# Side-chain substitutions in a minibinder against TlyA

A phenylalanine projects from a loop at the chosen site on TlyA, a bacterial 16S/23S rRNA (cytidine-2'-O)-methyltransferase. The starting design, a 73-residue minibinder, met this ring with helices 1 and 4. All structures and binding outcomes described here were predicted computationally, and none was measured in an assay.

Target sequence: MAKARADQMLVDRGLVESRTRAQALIMAGLVFAGDRKVEKPGQSLPDDVTIDVRGRDHPWVSRGGIKLDHGLRHFGWDVAGAIAIDVGSSTGGFTDVLLSRGAARVYAVDSGTNQLAWKLRQDERVVVHEQTSARLLSAQHVPEPIDLIVCDASFIGIAKVLDVPLDFAKPHARVMTLVKPQFEAGREEVGKGGVVRDEKVRQRVCDEVARWFEGKGWQVEGAVESPITGPEGNVEFLLAAVRY

Starting binder sequence: DIIEALSSLYLLSENADENPDEVAQEAIEKLLARKPELTDEEIEALERAKREKVSAREVYRLLKRIFLRARDQ

Co-folded model of the target and the binder:
């Protein structure tokens, strides 16, 4: 029976997105071969061994999926059959949620290289556009009208990152985007450590983003607090809108 | 451009499930390899952060500082 390194096997089987992550999980004691703990990343395992990864608090390729899943549940959106753009797809947490909920096609757009999890990259419903700026999307990238746009972006403002993608939307299409006050507020409103602690500033940021959507012909349904914070403790929001 | 590079790398680190320090170090390596419009001072700060294996929190702080400079230009 052929054998392979445990860390590489986790990657090859699509259980983790990278060898670095596989090594972290193994070193944390969260990976089991049968009922025995895998103790080292380089541990040799039979090709046919059953591997179990424990300790995950969500079923998606990254914690980003927790955010979108919460937003979809809160607003009661059914995405079955949707043709979607995932702006800032990264490892693919949002794409994974959409596929798990029956989306028909997802255009995964990211400026980075080789970041999307390979189980998603291999899914025929996913069209991968890495090394692609969302601000420069064209009909060649997205040759059909869009039902749904989802976005999780850091640093870059929502108006900058979504202005072009929103033009692909059909009438009555939907958008759900993270609003991150620490990246929208003025420099003087961001407290020490980069955290916006003032609830009034958070609300004003959400209102400003909502007004921008309304000026673009979208009706904002509301915003809900994300169930997880940013890495520095920032409170973030999911904003939902529908195109007129 | 440099804003999109920073956004992509920060987002990847932000949504990491475990081992944030190592993911942050990978972000530094990717940023230096892409060679966006970084100042000499920023390149030295990134190389120092890599050399000293600073924590994810220190990396996020550095990326944010670079972002603010790039946004203001």
């Amino acid at each position: 029976m052929a054998k392979a390194r445990a860390d590489q096997m986790l990657v090859d089987r699509g259980l983790v997105e990278s060898r670095t992550r596989a090594q972290a999980l193994i070193m944390a004691g969260l990976v089991f071969a049968g009922d025995r703990k895998v103790e080292k990343p380089g541990q040799s395992l039979p090709d046919d061994v059953t591997i179990d990864v424990r300790g995950r608090d969500h079923p998606w390729v990254s914690r980003g999926g927790i955010k979108l899943d919460h937003g979809l549940r809160h607003f009661g959106w059914d995405v079955a059959g949707a043709i979607a753009i995932d702006v800032g797809s990264s490892t693919g947490g949002f794409t994974d949620v959409l596929l798990s909920r029956g989306a028909a096609r997802v255009y995964a757009v990211d400026s980075g290289t080789n970041q999307l999890a390979w189980k998603l990259r291999q899914d025929e419903r996913v069209v991968v556009h890495e090394q692609t700026s969302a601000r420069l999307l064209s009909a060649q990238h997205v040759p059909e009208p869009i039902d749904l746009i989802v976005c999780d972006a850091s640093f870059i403002g929502i108006a900058k990152v979504l202005d072009v993608p929103l033009d692909f939307a059909k009438p009555h299409a939907r958008v759900m985007t993270l609003v991150k006050p620490q990246f929208e507020a003025g420099r003087e409103e961001v407290g020490k450590g980069g955290v916006v602690r003032d609830e009034k500033v958070r609300q004003r940021v959400c209102d400003e983003v909502a007004r921008w959507f309304e000026g673009k012909g979208w009706q904002v349904e509301g915003a809900v607090e994300s169930p997880i914070t940013g890495p520095e403790g920032n409170v973030e929001f999911l904003l939902a809108a529908v195109r007129y | 451009d440099i804003i999109e590079a920073l956004s992509s790398l920060y987002l990847l680190s932000e949504n990491a499930d475990e081992n944030p320090d190592e993911v942050a170090q990978e972000a530094i390596e990717k940023l230096l390899a892409r060679k966006p419009e970084l100042t000499d001072e920023e390149i030295e700060a990134l190389e120092r952060a890599k050399r000293e294996k600073v924590s994810a929190r220190e990396v996020y702080r550095l990326l944010k500082r670079i972002f603010l400079r790039a946004r203001d230009q």

Each mutant was made from and compared with the working design, the best sequence up to that point. Residues numbered above 73 belong to the target, and lower numbers belong to the binder unless labelled otherwise.

## 1. Leu11Asn + Lys64Phe

Leu11 in helix 1 lay against target Gly88, Ser90 and Asp152, while Lys64 in helix 4 touched Phe155 and paired with Glu232. In this binder, the substitutions greatly boosted predicted binding, and both were carried forward. Asn11 hydrogen-bonded to Ser154 and the Asp152 backbone, and Phe64 settled among Phe155, Gln182, Phe183, Val190 and Gly194. An amide probably suited the polar site and a ring the largely nonpolar one, although their contributions were not separated.

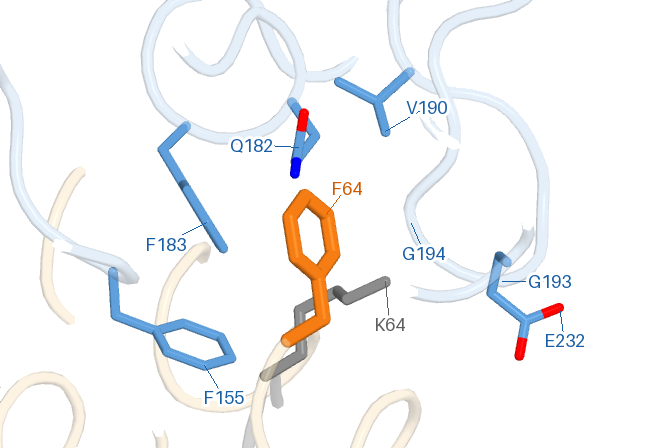
Lys64Phe is shown with the old side chain gray, the new one orange, and target residues including Phe155, Phe183 and Val190 blue. These views use one predicted model apiece and draw its polar contacts as dashes; the discussion ignores those that don't recur across predictions.

## 2. Phe67Ala + Asp72Val

In helix 4, Phe67 contacted target Phe155 and Phe183, and Asp72 formed a salt bridge with Arg187. The mutant showed sharply reduced predicted binding and was discarded. Ala67 reached only Phe155, and Val72 made no lasting contact. Lost aromatic packing, lost charge pairing or both could have been responsible.

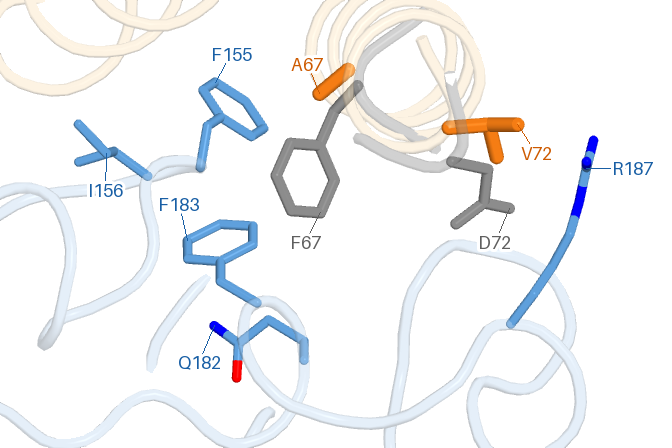
Phe67Ala + Asp72Val is shown with target Phe155, Phe183 and Arg187.

## 3. Ala16Thr + Asp72Gln

Loop residue Ala16 grazed target Arg63, and Asp72 paired with Arg187. Binding was predicted to be on par with the working design, which was retained. Thr16 remained peripheral, and Gln72 only brushed Arg187. The salt bridge thus appeared dispensable, making Phe67Ala the likelier cause of the preceding loss.

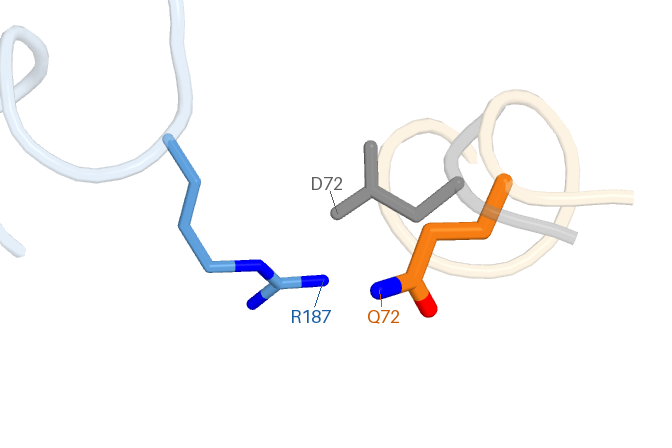
Asp72Gln is shown beside target Arg187.

## 4. Glu4Asp + Arg57Glu

Glu4 in helix 1 bonded to target Ser133 and Arg135, and Arg57 in helix 4 paired with Glu232. Under these substitutions, computed affinity hardly moved, and neither was kept. Asp4 preserved both interactions and added a backbone hydrogen bond to Ser111, whereas Glu57 faced the like charge of Glu232. The changes may have cancelled out, or each may have mattered little.

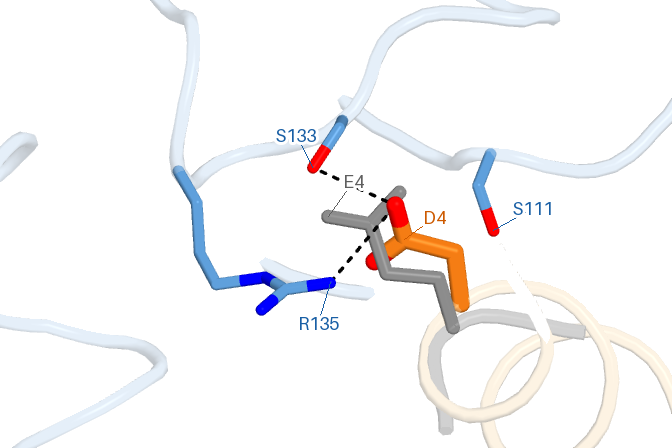
Glu4Asp is shown with target Ser111, Ser133 and Arg135.

## 5. Ser7Val + Tyr60Ser

Ser7 in helix 1 hydrogen-bonded to the target backbone at Ser154. Tyr60 in helix 4 did so at Gly194 and also contacted Phe155, Pro231 and Glu232. With both replaced, the binder was expected to bind far less tightly, and the mutant was dropped. Val7 rested against Phe155 and Ile156, and Ser60 touched only Pro231. The new packing apparently could not offset the missing ring and hydrogen bonds.

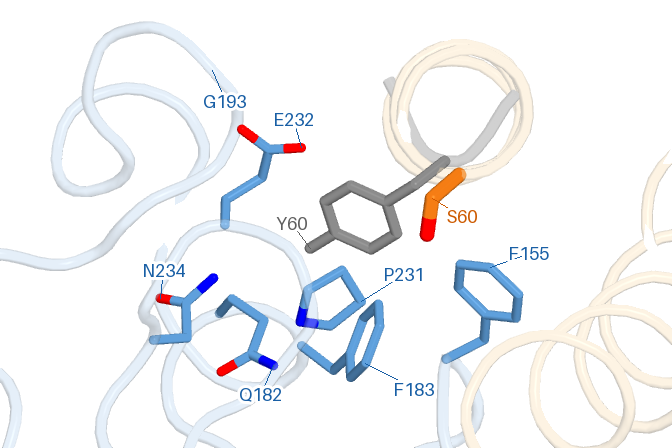
Tyr60Ser is shown with target Phe155, Pro231 and Glu232.

## 6. Glu4Tyr + Arg71Tyr

Glu4 engaged target Ser133 and Arg135, while Arg71 in helix 4 hydrogen-bonded to the backbone of Phe183 and Ala185. The two tyrosines greatly reduced predicted binding and were rejected. The mutant could not be placed reliably on the target, so no new contacts could explain the loss.

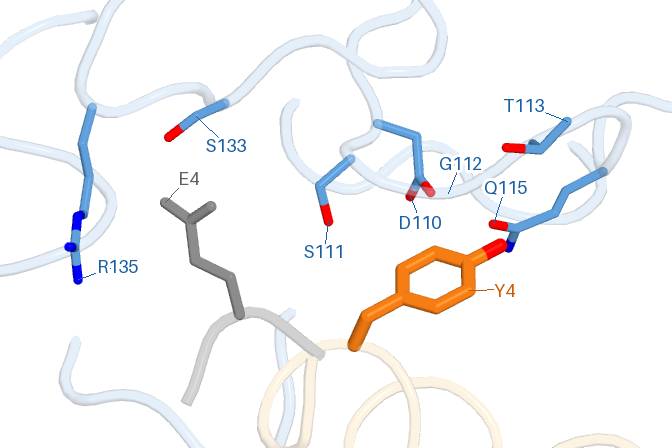
Glu4Tyr is overlaid on the working design's pose, near target Ser111, Ser133 and Arg135.

## 7. Leu12Ala + Phe67Met

Leu12 in helix 1 touched target Gln115, and Phe67 lay against Phe155 and Phe183. This mutant showed much weaker modelled binding and was set aside. Its position on the target was uncertain, leaving reduced hydrophobic packing a plausible but unconfirmed cause.

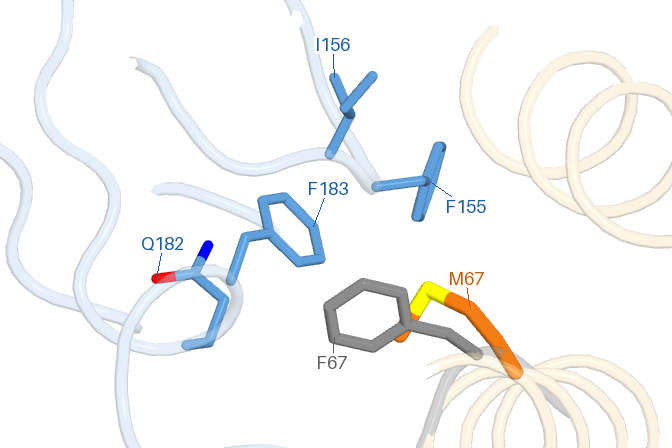
Phe67Met is shown with target Phe155, Ile156 and Phe183.

## 8. Ile3Leu + Leu63Phe

Ile3 in helix 1 contacted target Ile156, and Leu63 in helix 4 contacted Phe155. The mutant was predicted to show stronger binding than the working design and replaced it. Both new residues kept the same partners. Elsewhere, Glu4 gained a hydrogen bond to the Ala134 backbone and Ser7 packed against Ser154, while Glu14 lost its bonds to Ser154 and Lys180. A closer hydrophobic fit at either substituted position may have produced the gain.

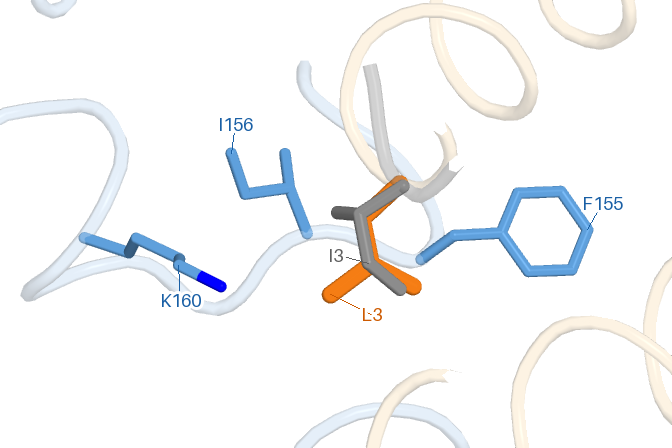
Ile3Leu is shown with target Phe155, Ile156 and Lys160.

## 9. Ser8Tyr + Tyr60Asn

Ser8 in helix 1 hydrogen-bonded to target Asp110, Gly112 and Gln115, and Tyr60 now spanned Phe155, Phe183, Gly194, Pro231 and Glu232. Under this pair, predicted affinity moved downward, so the working design stood. Tyr8 leaned on Ser111 and Gly112 without the serine's hydrogen bonds, and Asn60 scarcely reached Pro231. Either loss could have accounted for the decline.

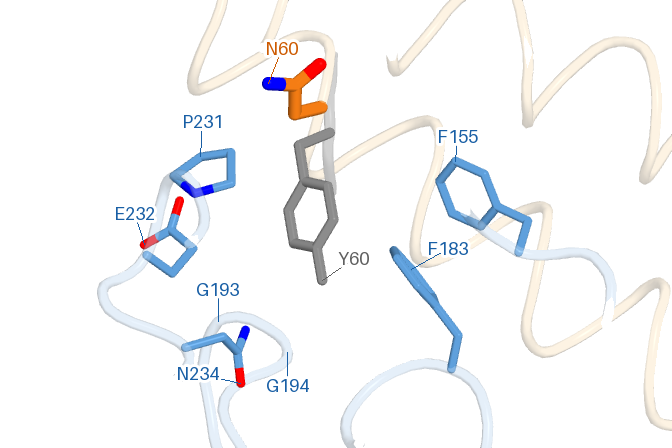
Tyr60Asn is shown with target Phe155, Gly194 and Pro231.

## 10. Leu12Met + Tyr60Glu

Leu12 lay against target Ser90 and Gln115, and Tyr60 covered the patch between Phe155 and Pro231. With these substitutions, the binder was expected to bind less tightly, and neither was adopted. Met12 kept the Gln115 contact and made a backbone hydrogen bond to Ser90, but Glu60 retained only Pro231. A carboxylate was probably a poor replacement for a ring on this surface.

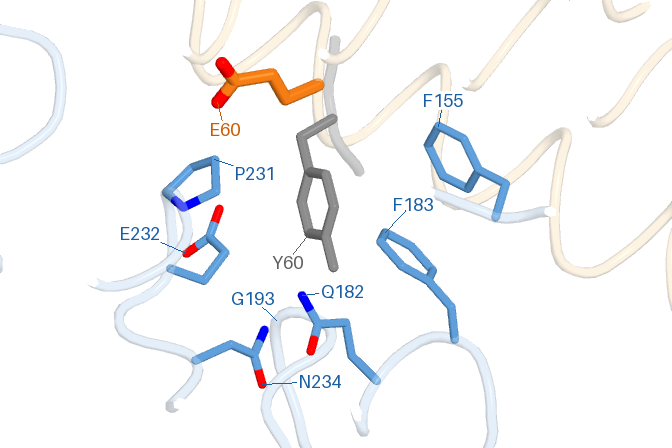
Tyr60Glu is shown with target Phe183, Pro231 and Glu232.

## 11. Asp17Glu + Tyr60Arg

Loop residue Asp17 touched target Gly55, paired with target Arg56 and hydrogen-bonded to target His58, while Tyr60 occupied its broad patch. In this binder, the substitutions reduced computed binding and were discarded. Glu17 preserved both polar interactions, and Arg60 touched Pro231 and formed a salt bridge with Glu232. Asn15, however, lost its contacts with target Arg63 and Gly64. The new charge pair seemingly did not compensate for these losses and the missing ring.

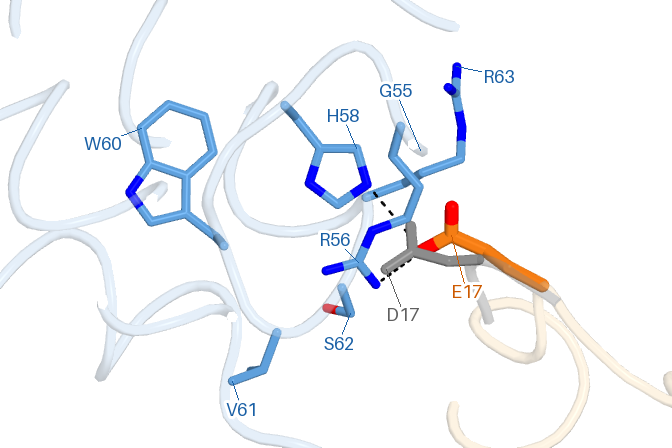
Asp17Glu is shown with target Arg56, His58 and Arg63.

## 12. Glu14Ile + Ala16Glu

Glu14 in helix 1 rested on target Pro231, and Ala16 lightly touched target Arg63. The mutant showed reduced predicted binding and was not kept. Ile14 still contacted Pro231, and Glu16 skimmed target Glu17 and Arg21. These contacts explained little, but Asn15 again lost its hold on target Arg63 and Gly64, suggesting a local shift.

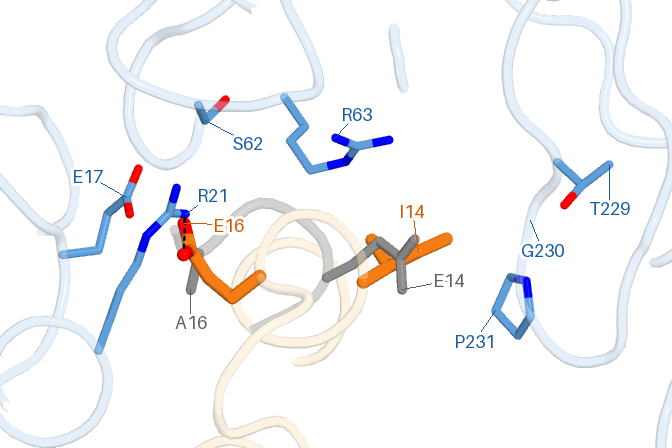
Glu14Ile + Ala16Glu is shown with target Glu17, Arg21, Arg63 and Pro231.

## 13. Leu3Trp + Asn11His

Leu3 contacted target Ile156, and Asn11 hydrogen-bonded to Ser154 and the Asp152 backbone. Binding was predicted to be weaker than for the working design, which remained in place. Trp3 additionally reached Lys160, while His11 touched Ser90 and bonded to Asp152 but no longer to Ser154. The bulkier residues may have displaced helix 1, since Glu4 and Ser7 also lost contacts.

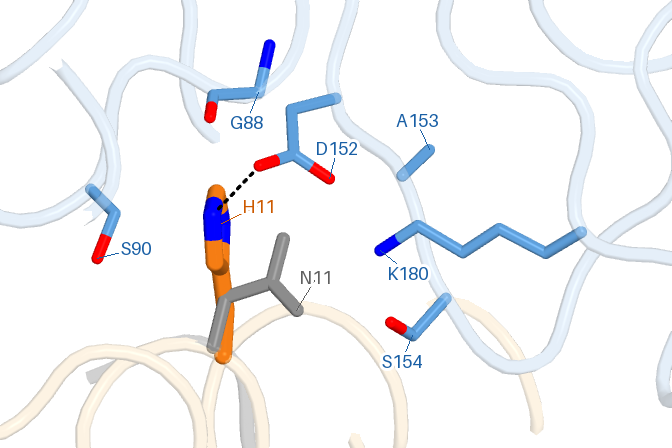
Asn11His is shown with target Ser90, Asp152 and Ser154.

## 14. Asp17Asn + Leu68Tyr

Asp17 engaged target Gly55, Arg56 and His58, and Leu68 in helix 4 met Arg187 through packing and a backbone hydrogen bond. Under these substitutions, modelled affinity was essentially unchanged, and the working design was retained. Asn17 lost the salt bridge but hydrogen-bonded to the target backbone at Trp60, Val61 and Arg63. Tyr68 kept only the packing against Arg187. Gains and losses may have balanced.

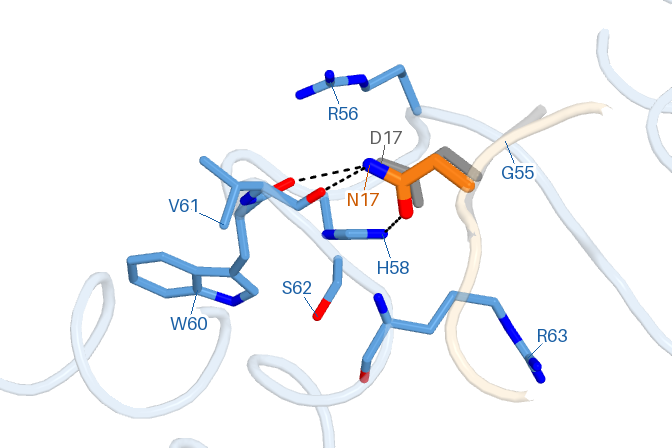
Asp17Asn is shown with target Arg56, His58, Trp60, Val61 and Arg63.

## 15. Leu3Tyr + Asp17Gln

Leu3 lay on target Ile156, and Asp17 bonded to target Arg56 and His58. With this pair, the binder was expected to bind less tightly, and the mutant was rejected. Tyr3 extended to Lys160, Gln17 kept the hydrogen bond but not the salt bridge, and Asn15 parted from target Arg63 and Gly64. Extra bulk at position 3 or extra length at position 17 may have disturbed the fit.

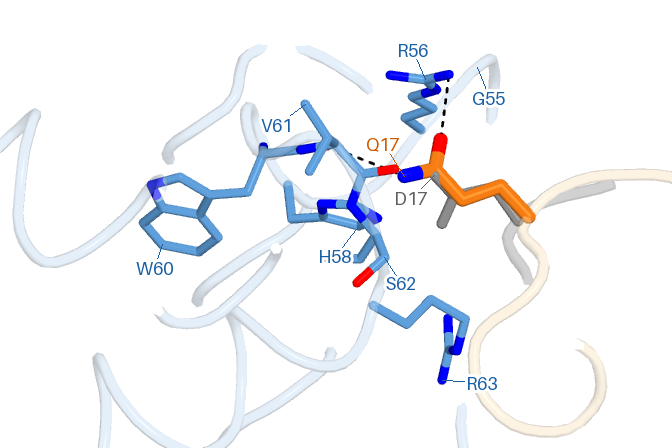
Asp17Gln is shown with target Arg56, His58 and Arg63.

## Final design and preferences of the site

The best design was mutant 8, carrying Ile3Leu + Leu11Asn + Leu63Phe + Lys64Phe. Its predicted binding was far stronger than that of the starting design, and its interface was modelled with confidence.

Final binder sequence: DILEALSSLYNLSENADENPDEVAQEAIEKLLARKPELTDEEIEALERAKREKVSAREVYRLFFRIFLRARDQ

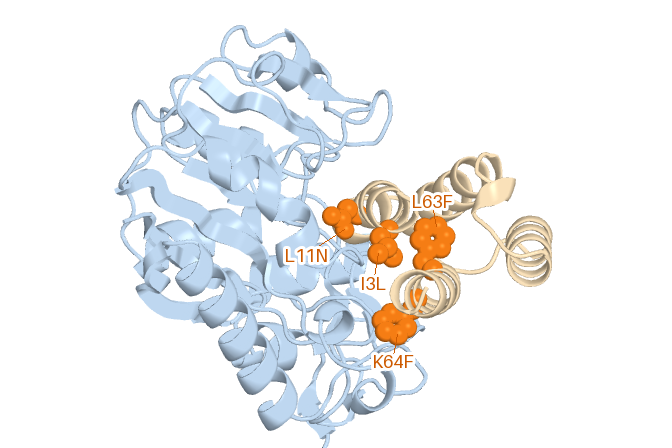
The final complex is shown with the target pale blue, the binder pale orange and the substituted side chains as orange spheres.

The predictions favored an aromatic face on helix 4, with Tyr60, Phe63, Phe64 and Phe67 gathered around target Phe155 and all but Phe63 also reaching Phe183. On helix 1, they favored a medium-sized aliphatic residue at position 3 against Ile156, and compact hydrogen-bonding residues at positions 7, 8 and 11 against the polar target loops. Asn15 bonded to the target backbone, and the short aspartate or asparagine suited position 17. Because substitutions came in pairs, these assignments remained inferences.

The salt bridges from positions 17, 57 and 72 each appeared expendable. By contrast, predicted binding fell in every mutant that removed the ring at position 60 or 67, placed a ring at position 3, 4, 8 or 11, or broke the backbone hydrogen bond between Asn15 and target Arg63.